Editing a minibinder against 3-oxoacyl-[acyl-carrier protein] reductase

The starting design is a 76-residue minibinder with three helices, set against a 3-oxoacyl-[acyl-carrier protein] reductase from Alphaproteobacteria. All structures and changes in binding described here come from computation rather than measurement.

Target sequence: MTRNVIITGGGAGIGRATALAFAAQGDHVIIAERDATAGESVAKEIKASGGSAAAIRVDVTIPADLDRLAETAGRADVLVNNAGIFGIKPFFDIVADDFRRTYEVNVVSVFELTRRLAPQMPEGAAIVNISSRSIQGAMNYAHYIASKSAIVGLTRAMALELADRRIRVNAVSPGAIKTEMLASRPDTDFAGMLKHQPLGRLGEPEDIAASIVFLASPGASFITGQLLAVDGGRSLGGPYGF

Starting binder: DDDDDDDVRLSDEEMYQVMEMINDLLDDAEEARRRGDDGDVIDELERQLEALSEKYGRNEQLRRVFRVAKERLRRR

In silico complex, binder last:
């Protein structure tokens, strides 16, 4: 039986890599993406490779869009809540609306989509949320960190609330991901950055996607309510490190 | 496809990565001062921060962050 996999923010970055990874397993991937062009491009890429995909334009903060996504998806075997925003401000420049907007996109939308889809998710379905390594602490985006920290608590709550449906809920905490931007830097400048990476390299979007696919797989059938750091060990040495 | 050819536009993922680089430089400067390293190490870190600022400082959100980061790196 082909699984239906819903990915928010599936048009770029980790979301795109995740869509490709699920499609490569033979899943039908529904790409929910605010940027319609980016979403359609990924769906076309999957179809051109012989996979199965559809793209739906969705702003996760708009209830009608979430209703339409749930109606279109039907049976949902996997939900990847990847849509989010990242904003930066020096600490004393942050205003309350920065927190509210970030929380709406990164946290409330996750809850709102999940509660719509959970009734349509069969026994053995999986939800994967995206947190961030930055919940260990960083400067200049306290409002983002707060929202991604909230995802950890929400993941635990959803895991307990949805356990009677046999739906598992976990989160990944991505580290620094190599981008096209970094590929344009001289190699000697890279050396300073890489000294902070225990594995000697930055992550690729595919590294995160592989962990998401694993958490959504039967191999993870006894894993729920958990935060999996996928950061090459960069977060070790924080408050809860070795 | 060409969104990253404009110095003022970065995806959220790219923005996050630039912030990781900035914070790494600031952490390195703080560690160097704790070790009592001489000003040559701090000067090199300042050059690296300036290079990032030249490349990415036209981004509206990052402009303010770079200004604060440069001030923080230079202050004791």
């Amino acid at each position: 039986m082909t699984r239906n996999v819903i990915i928010t923010g599936g048009g770029a970055g980790i979301g795109r890599a995740t869509a490709l990874a699920f499609a490569a397993q033979g899943d039908h991937v529904i790409i929910a993406e605010r940027d319609a062009t980016a979403g359609e491009s990924v769906a076309k890429e999957i179809k051109a490779s012989g996979g199965s995909a559809a793209a739906i334009r969705v702003d996760v903060t708009i209830p009608a869009d979430l209703d339409r996504l749930a109606e279109t998806a039907g049976r949902a075997d996997v939900l990847v809540n990847n849509a989010g925003i990242f904003g930066i401000k020096p600490f004393f420049d942050i205003v309350a609306d920065d927190f509210r907007r970030t929380y709406e996109v990164n946290v409330v939308s996750v809850f709102e989509l999940t509660r719509r889809l959970a009734p349509q998710m069969p026994e053995g379905a999986a939800i994967v949320n995206i947190s961030s390594r930055s919940i260990q602490g960083a400067m200049n985006y306290a409002h983002y960190i707060a929202s991604k920290s909230a995802i950890v608590g929400l993941t635990r709550a959803m895991a307990l609330e949805l356990a009677d449906r046999r739906i598992r809920v976990n989160a990944v905490s991505p580290g620094a991901i190599k981008t096209e931007m970094l590929a344009s830097r001289p190699d000697t400048d890279f050396a300073g950055m890489l000294k902070h990476q225990p594995l000697g390299r930055l992550g690729e979007p595919e590294d995160i996607a592989a962990s998401i696919v694993f958490l959504a797989s039967p191999g993870a059938s006894f894993i729920t309510g958990q935060l999996l750091a996928v950061d090459g060990g960069r977060s070790l040495g924080g408050p809860y490190g070795f | 496809d060409d969104d990253d050819d404009d110095d003022v536009r970065l995806s959220d993922e790219e923005m996050y990565q630039v912030m990781e680089m900035i914070n790494d430089l600031l952490d390195d400067a703080e560690e160097a001062r704790r070790r009592g390293d001489d000003g040559d190490v701090i000067d090199e870190l300042e050059r690296q921060l300036e290079a990032l600022s030249e490349k990415y400082g036209r981004n509206e959100q990052l402009r303010r962050v770079f200004r604060v980061a440069k001030e923080r790196l230079r202050r004791r």

The binder's first helix makes most of the contacts. Its Tyr16 sits among target Phe86, Ser134, Tyr141 and Tyr144, while its Glu20, Asp24 and Asp28 pair with target Arg133, Arg234 and Lys195, respectively. The second helix touches target Met181, and the third lies along target Ile88, Pro90 and Met139. This design serves as the current lead until a variant improves on it.

Binding is evaluated for Asp24Thr, which is predicted neither to help nor to hurt. In the first helix, Asp24 rests against target His196 and forms a salt bridge with Arg234. Threonine gives up that bridge and only grazes Gly192, Met193 and His196, so this charge pair appears dispensable.

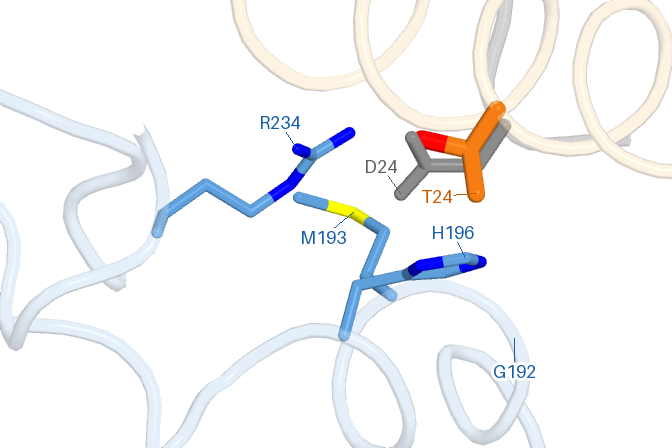
Asp24Thr near target His196 and Arg234, with the old side chain gray, the new one orange and target residues blue. These views use one predicted model apiece and draw its polar contacts as dashes; a bond that most other predictions lack is treated as absent in the text.

Modeling suggests that, with Asp4Ser, Leu10Ala, Asp12Ala and Tyr16Ala together, the binder loses much of its affinity. Asp4 has no lasting contact, but Leu10 touches target Met181, Asp12 hydrogen-bonds to the backbone of target Phe86, and Tyr16 adds to its aromatic packing a hydrogen bond to target Ser132. The variant cannot be placed reliably on the target. Stripping several anchors at once is the likely cause, though their shares are unknown.

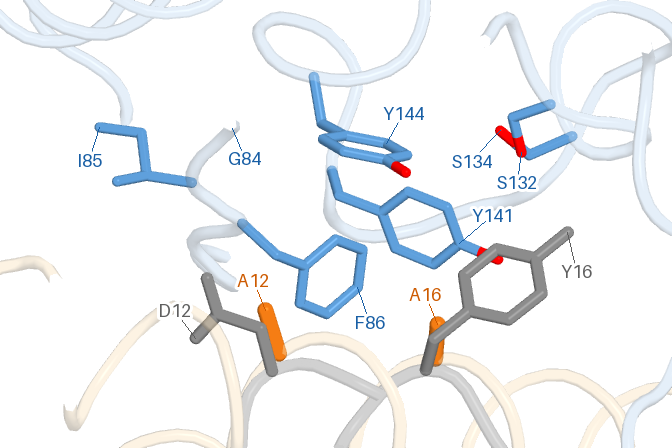
Tyr16Ala and Asp12Ala beside target Phe86, Ser132, Tyr141 and Tyr144.

The computed verdict on Met15Phe is reduced binding. Both side chains reach from the first helix to target Phe86 and Ile88, but with phenylalanine, binder Gln61 loses its hydrogen bond to the Ile88 backbone and binder Glu14 leaves target Thr179. The rigid ring may be too bulky to fit without shifting its neighbors.

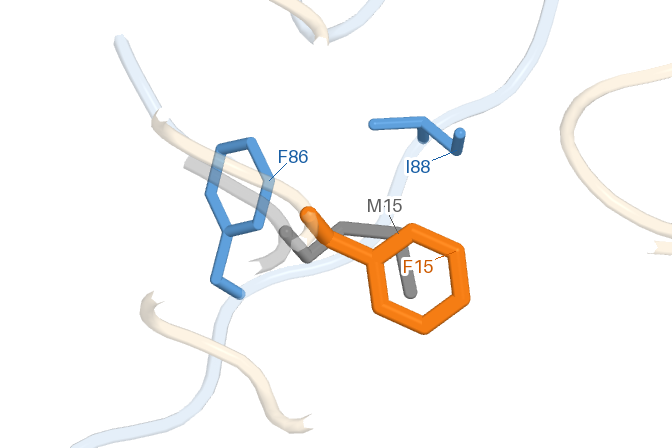
Met15Phe with target Phe86 and Ile88.

The predicted affinity of the Gln17Leu variant, set against the current lead, comes out ahead. Glutamine, in the first helix, hydrogen-bonds to the backbone of target Ile177 and touches Leu182. Leucine trades that bond for packing against both Leu182 and Met193, while binder Tyr56 replaces binder Met21 against Leu182. This greasy patch seems to prefer a hydrocarbon to a polar amide. The edit is kept.

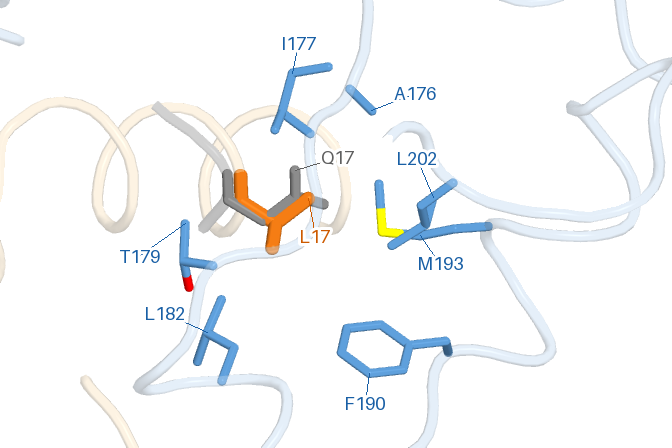
Gln17Leu among target Ile177, Leu182 and Met193.

The form carrying Tyr16Ala and Leu17Gln is expected to grip the target less tightly. Alanine keeps only the contact with target Phe86, losing Tyr141, Tyr144 and the hydrogen bonds to Ser132 and Ser134. The restored glutamine bonds to target Thr179 but does not reach Met193. Emptying the aromatic site plausibly hurts, but the variant also undoes the previous gain, so the cost of losing tyrosine is not isolated.

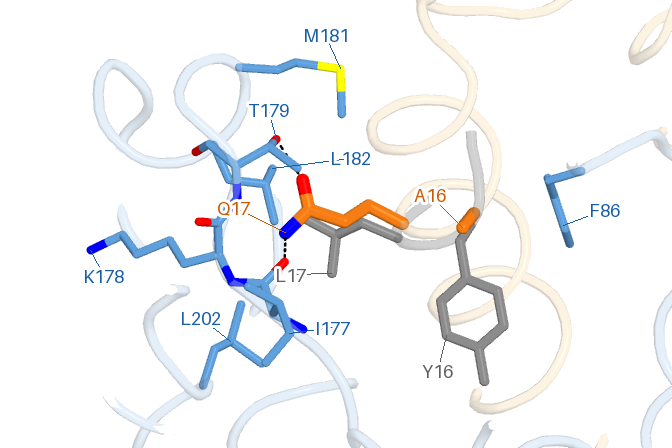
Leu17Gln and Tyr16Ala with target Phe86, Thr179, Met181 and Leu182.

Tested as a pair, Asp12Ala and Arg64Glu hurt predicted binding. At the start of the first helix, alanine loses the packing on target Ile85 and the backbone bond to Phe86. In the third helix, glutamate still touches target Pro90, but a salt bridge with Asp93 becomes a meeting of two negative charges. Either change could account for the decline.

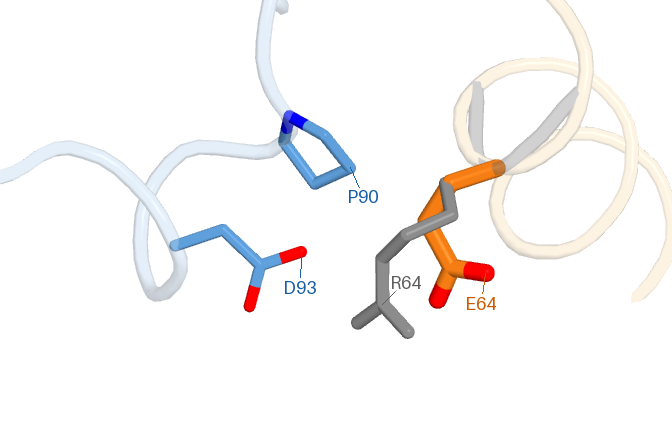
Arg64Glu beside target Pro90 and Asp93.

Modeling suggests that, upon Met15Ala, the binder retains its affinity. Alanine still touches target Phe86 but no longer Ile88, and binder Arg64 and Val68 slip off target Pro90. Taken with the phenylalanine result, this suggests that position 15 tolerates trimming better than added bulk.

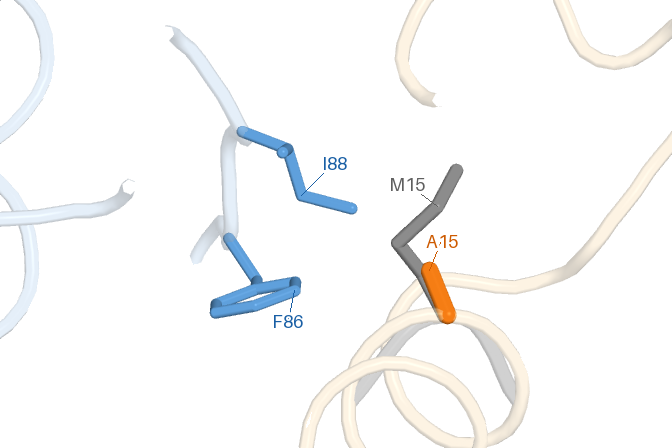
Met15Ala with target Phe86 and Ile88.

For Leu62Ala with Val68Arg, both in the third helix, the computed verdict is unchanged binding. Alanine hardly reaches target Ile88, which leucine packs against, while arginine takes over valine's contact with Pro90, presumably through its hydrocarbon stem. Binder Tyr56 also shifts from target Leu182 to Met181. Both positions look forgiving, unless the effects cancel.

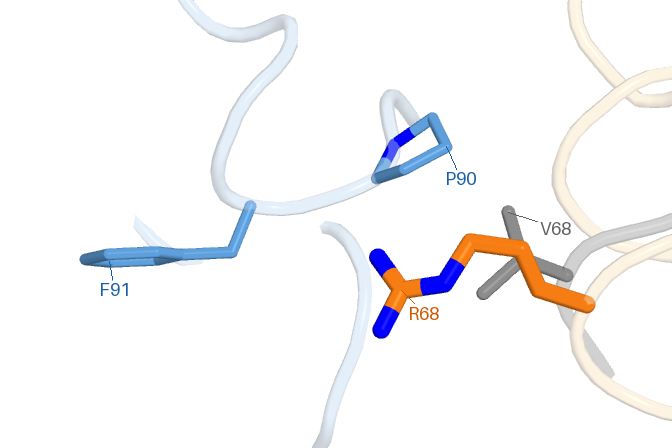
Val68Arg near target Pro90 and Phe91.

The variant combining Glu14Leu, Asp24Lys, Asp27Glu and Asp28Ser comes out far behind the current lead in predicted affinity. Before these first-helix edits, Glu14 lies against target Thr179 and Met181, Asp24 and Asp27 are near target Arg234, and Asp28 binds target Lys195 and His196. Afterward, no dependable bound arrangement emerges. Putting lysine near Arg234 while removing the partner of Lys195 may spoil the charge match, but no single edit can be blamed.

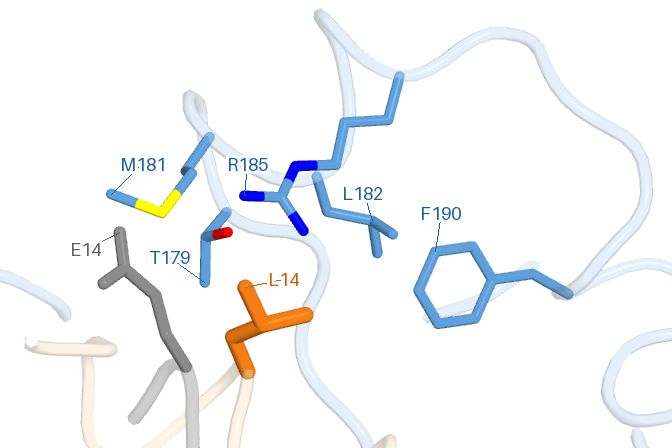
Glu14Leu near target Thr179, Met181 and Leu182.

The Glu14Asp form of the binder is predicted to grip the target more tightly. Glutamate simply leans on target Thr179 and Met181, whereas aspartate hydrogen-bonds to Thr179 and keeps the Met181 contact. With the same charge and one less carbon, it probably holds its carboxylate at a better distance from the threonine. The edit joins Leu17 in the current lead.

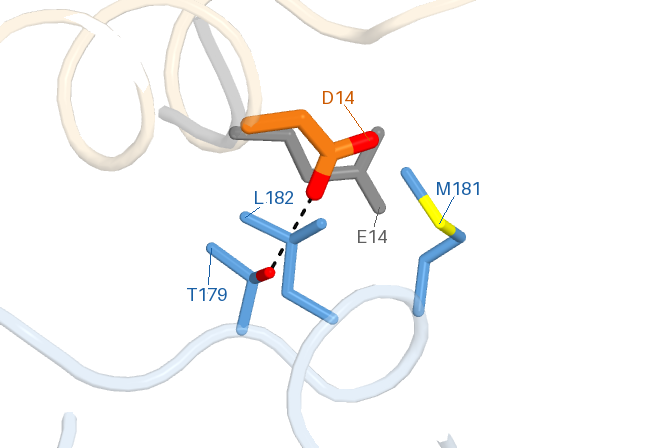
Glu14Asp with target Thr179, Met181 and Leu182.

Binding is next evaluated for Glu13Asp, which makes no appreciable difference to the prediction. Both acids only brush target Gly13 and Thr179. The same shortening, one position along the helix, creates no hydrogen bond here, and the edit is set aside.

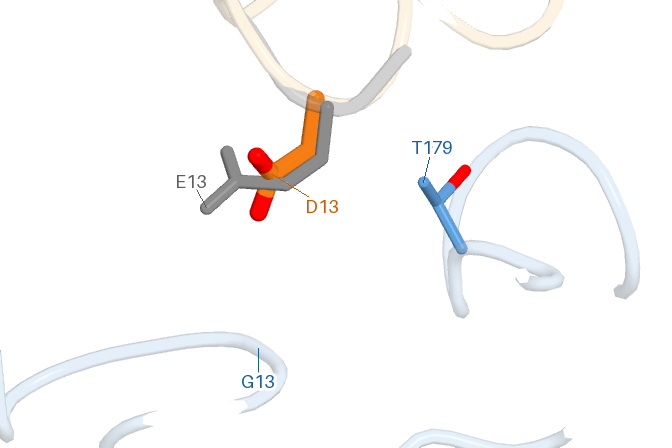
Glu13Asp near target Gly13 and Thr179.

With Lys55Ala, modeling suggests that the binder holds on to its affinity. This second-helix lysine forms a salt bridge with target Asp189 but also lies close to the positive Arg185. Alanine removes both attraction and repulsion, its backbone bonds to Arg185, and binder Tyr56 gains contacts with target Arg185 and Thr188. The gains and losses may simply balance.

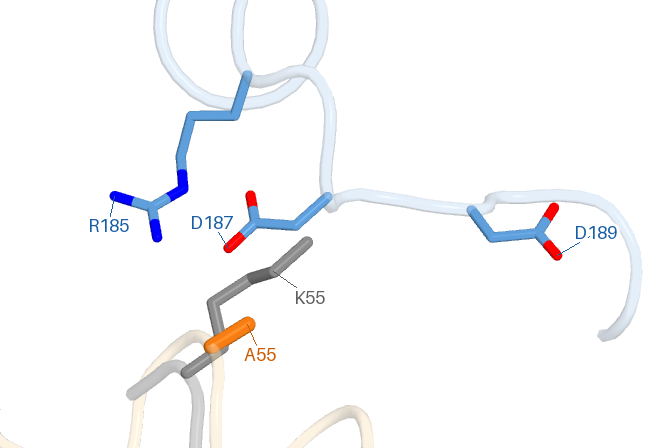
Lys55Ala near target Arg185, Asp187 and Asp189.

The computed verdict on Arg72Trp is that binding stays level. Late in the third helix, either side chain lies against target Met139. The large ring finds no additional partner, which may be why it offers no advantage.

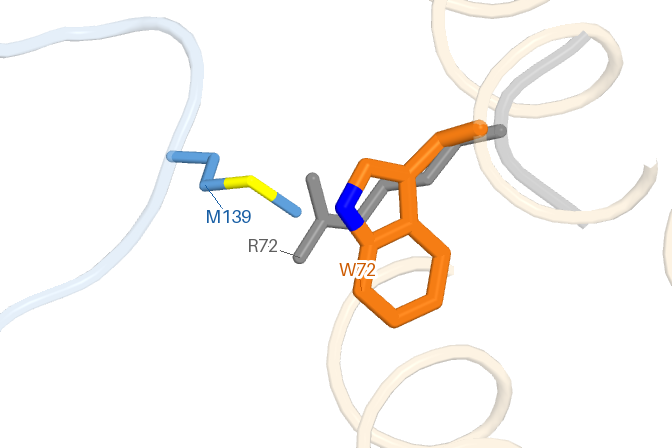
Arg72Trp beside target Met139.

Set against the current lead, the variant with Val8Leu and Met19Gly comes out ahead in predicted affinity. Position 8, in the opening loop, has no persistent contact with either side chain. Met19 packs against target Phe86, Ile88, Asn140 and Tyr141, and glycine gives up nearly all of this. However, binder Glu20 now hydrogen-bonds to target Tyr141, and binder Asn23 touches target Ala138 and bonds to the Met139 backbone, although binder Asp27 loses a salt bridge with target Arg234. Removing methionine may let the first helix settle closer, even though glycine usually destabilizes helices. The two edits are not tested separately, and both are kept.

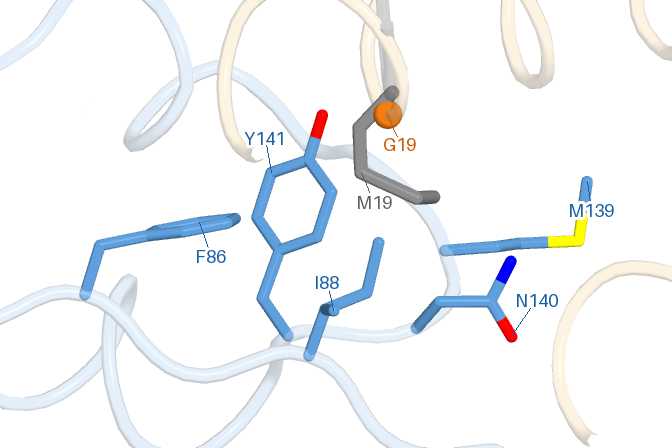
Met19Gly with target Phe86, Ile88, Met139, Asn140 and Tyr141.

With Asp1Ser, Glu13Asp, Met15Leu and Ala69Met, the binder is expected to take a tighter hold on the target. Position 1 stays out of contact, position 13 remains marginal, and Leu15 touches target Phe86 as methionine does. In the third helix, Met69 reaches target Met139 and Asn140, where alanine has no stable contact. Binder Leu10 also regains target Met181, and binder Asp27 recovers its bridge to Arg234. The added packing by Met69 is an appealing explanation, but the gain belongs to the group, and all four edits carry forward.

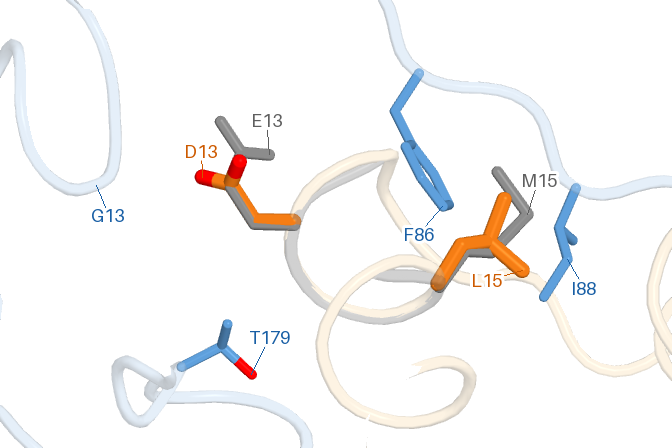
Met15Leu and Glu13Asp with target Gly13, Phe86, Ile88 and Thr179.

Evaluated together, Asp27Gly and Glu31Asp neither help nor hurt predicted binding. Glycine drops the salt bridge with target Arg234, the shorter acid no longer reaches target Tyr240, and binder Asp28 loses Tyr240 too. These contacts, at the far end of the first helix, apparently contribute little.

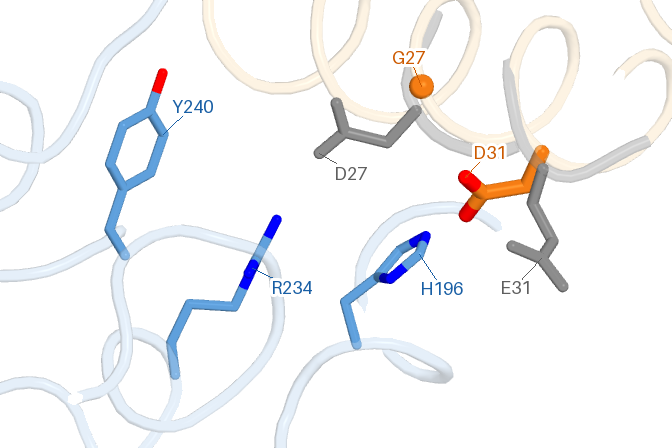
Asp27Gly and Glu31Asp near target His196, Arg234 and Tyr240.

Modeling suggests that, upon Glu31Trp, affinity stays about where it is. Tryptophan lies against target Tyr240 just as glutamate does. An aromatic pairing looks attractive, but it brings in no further target residue, and the edit is not adopted.

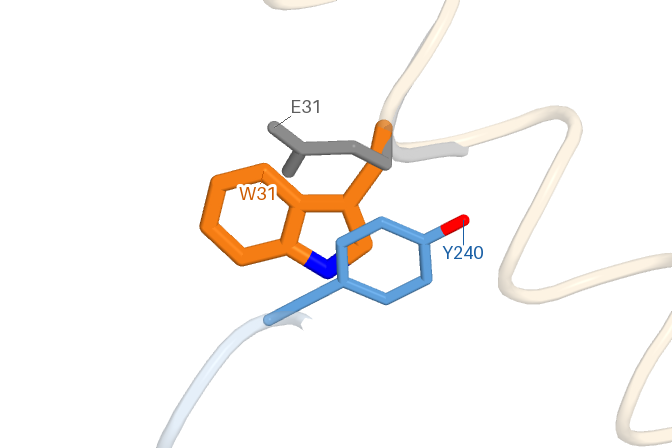
Glu31Trp beside target Tyr240.

The best design overall carries Asp1Ser, Val8Leu, Glu13Asp, Glu14Asp, Met15Leu, Gln17Leu, Met19Gly and Ala69Met. It is predicted to bind far better than the starting design, and its interface is modeled with confidence.

Final binder: SDDDDDDLRLSDDDLYLVGEMINDLLDDAEEARRRGDDGDVIDELERQLEALSEKYGRNEQLRRVFRVMKERLRRR

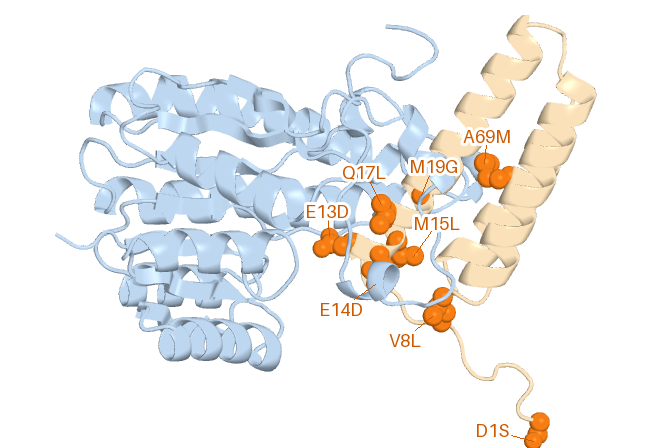
The final complex, with the target pale blue, the binder pale orange and side chains that differ from the start shown as orange spheres.

Against this target, the predictions favor an interface built around the first helix. The clearest preferences, each shown by a single edit, are hydrophobic leucine at binder position 17, which ends up among target Ala176, Leu182, Phe190 and Met193, and a short acid at position 14 to bond with target Thr179. Evidence from combined edits supports keeping Tyr16 in its aromatic site, Asp12 at the target Phe86 backbone and positive Arg64 opposite target Asp93. It also supports leaving room at position 19, so that binder Glu20 and Asn23 can reach the target's 138–141 loop, and placing methionine at position 69 against the same loop.

The predictions argue against a bulky ring at position 15 and, less directly, against a negative charge facing target Asp93 or wholesale loss of the acids facing target Lys195 and Arg234, although individual bridges to Arg234 can be spared. Tryptophan at position 31 or 72 brings no predicted benefit, so a close fit appears to matter more here than a larger side chain.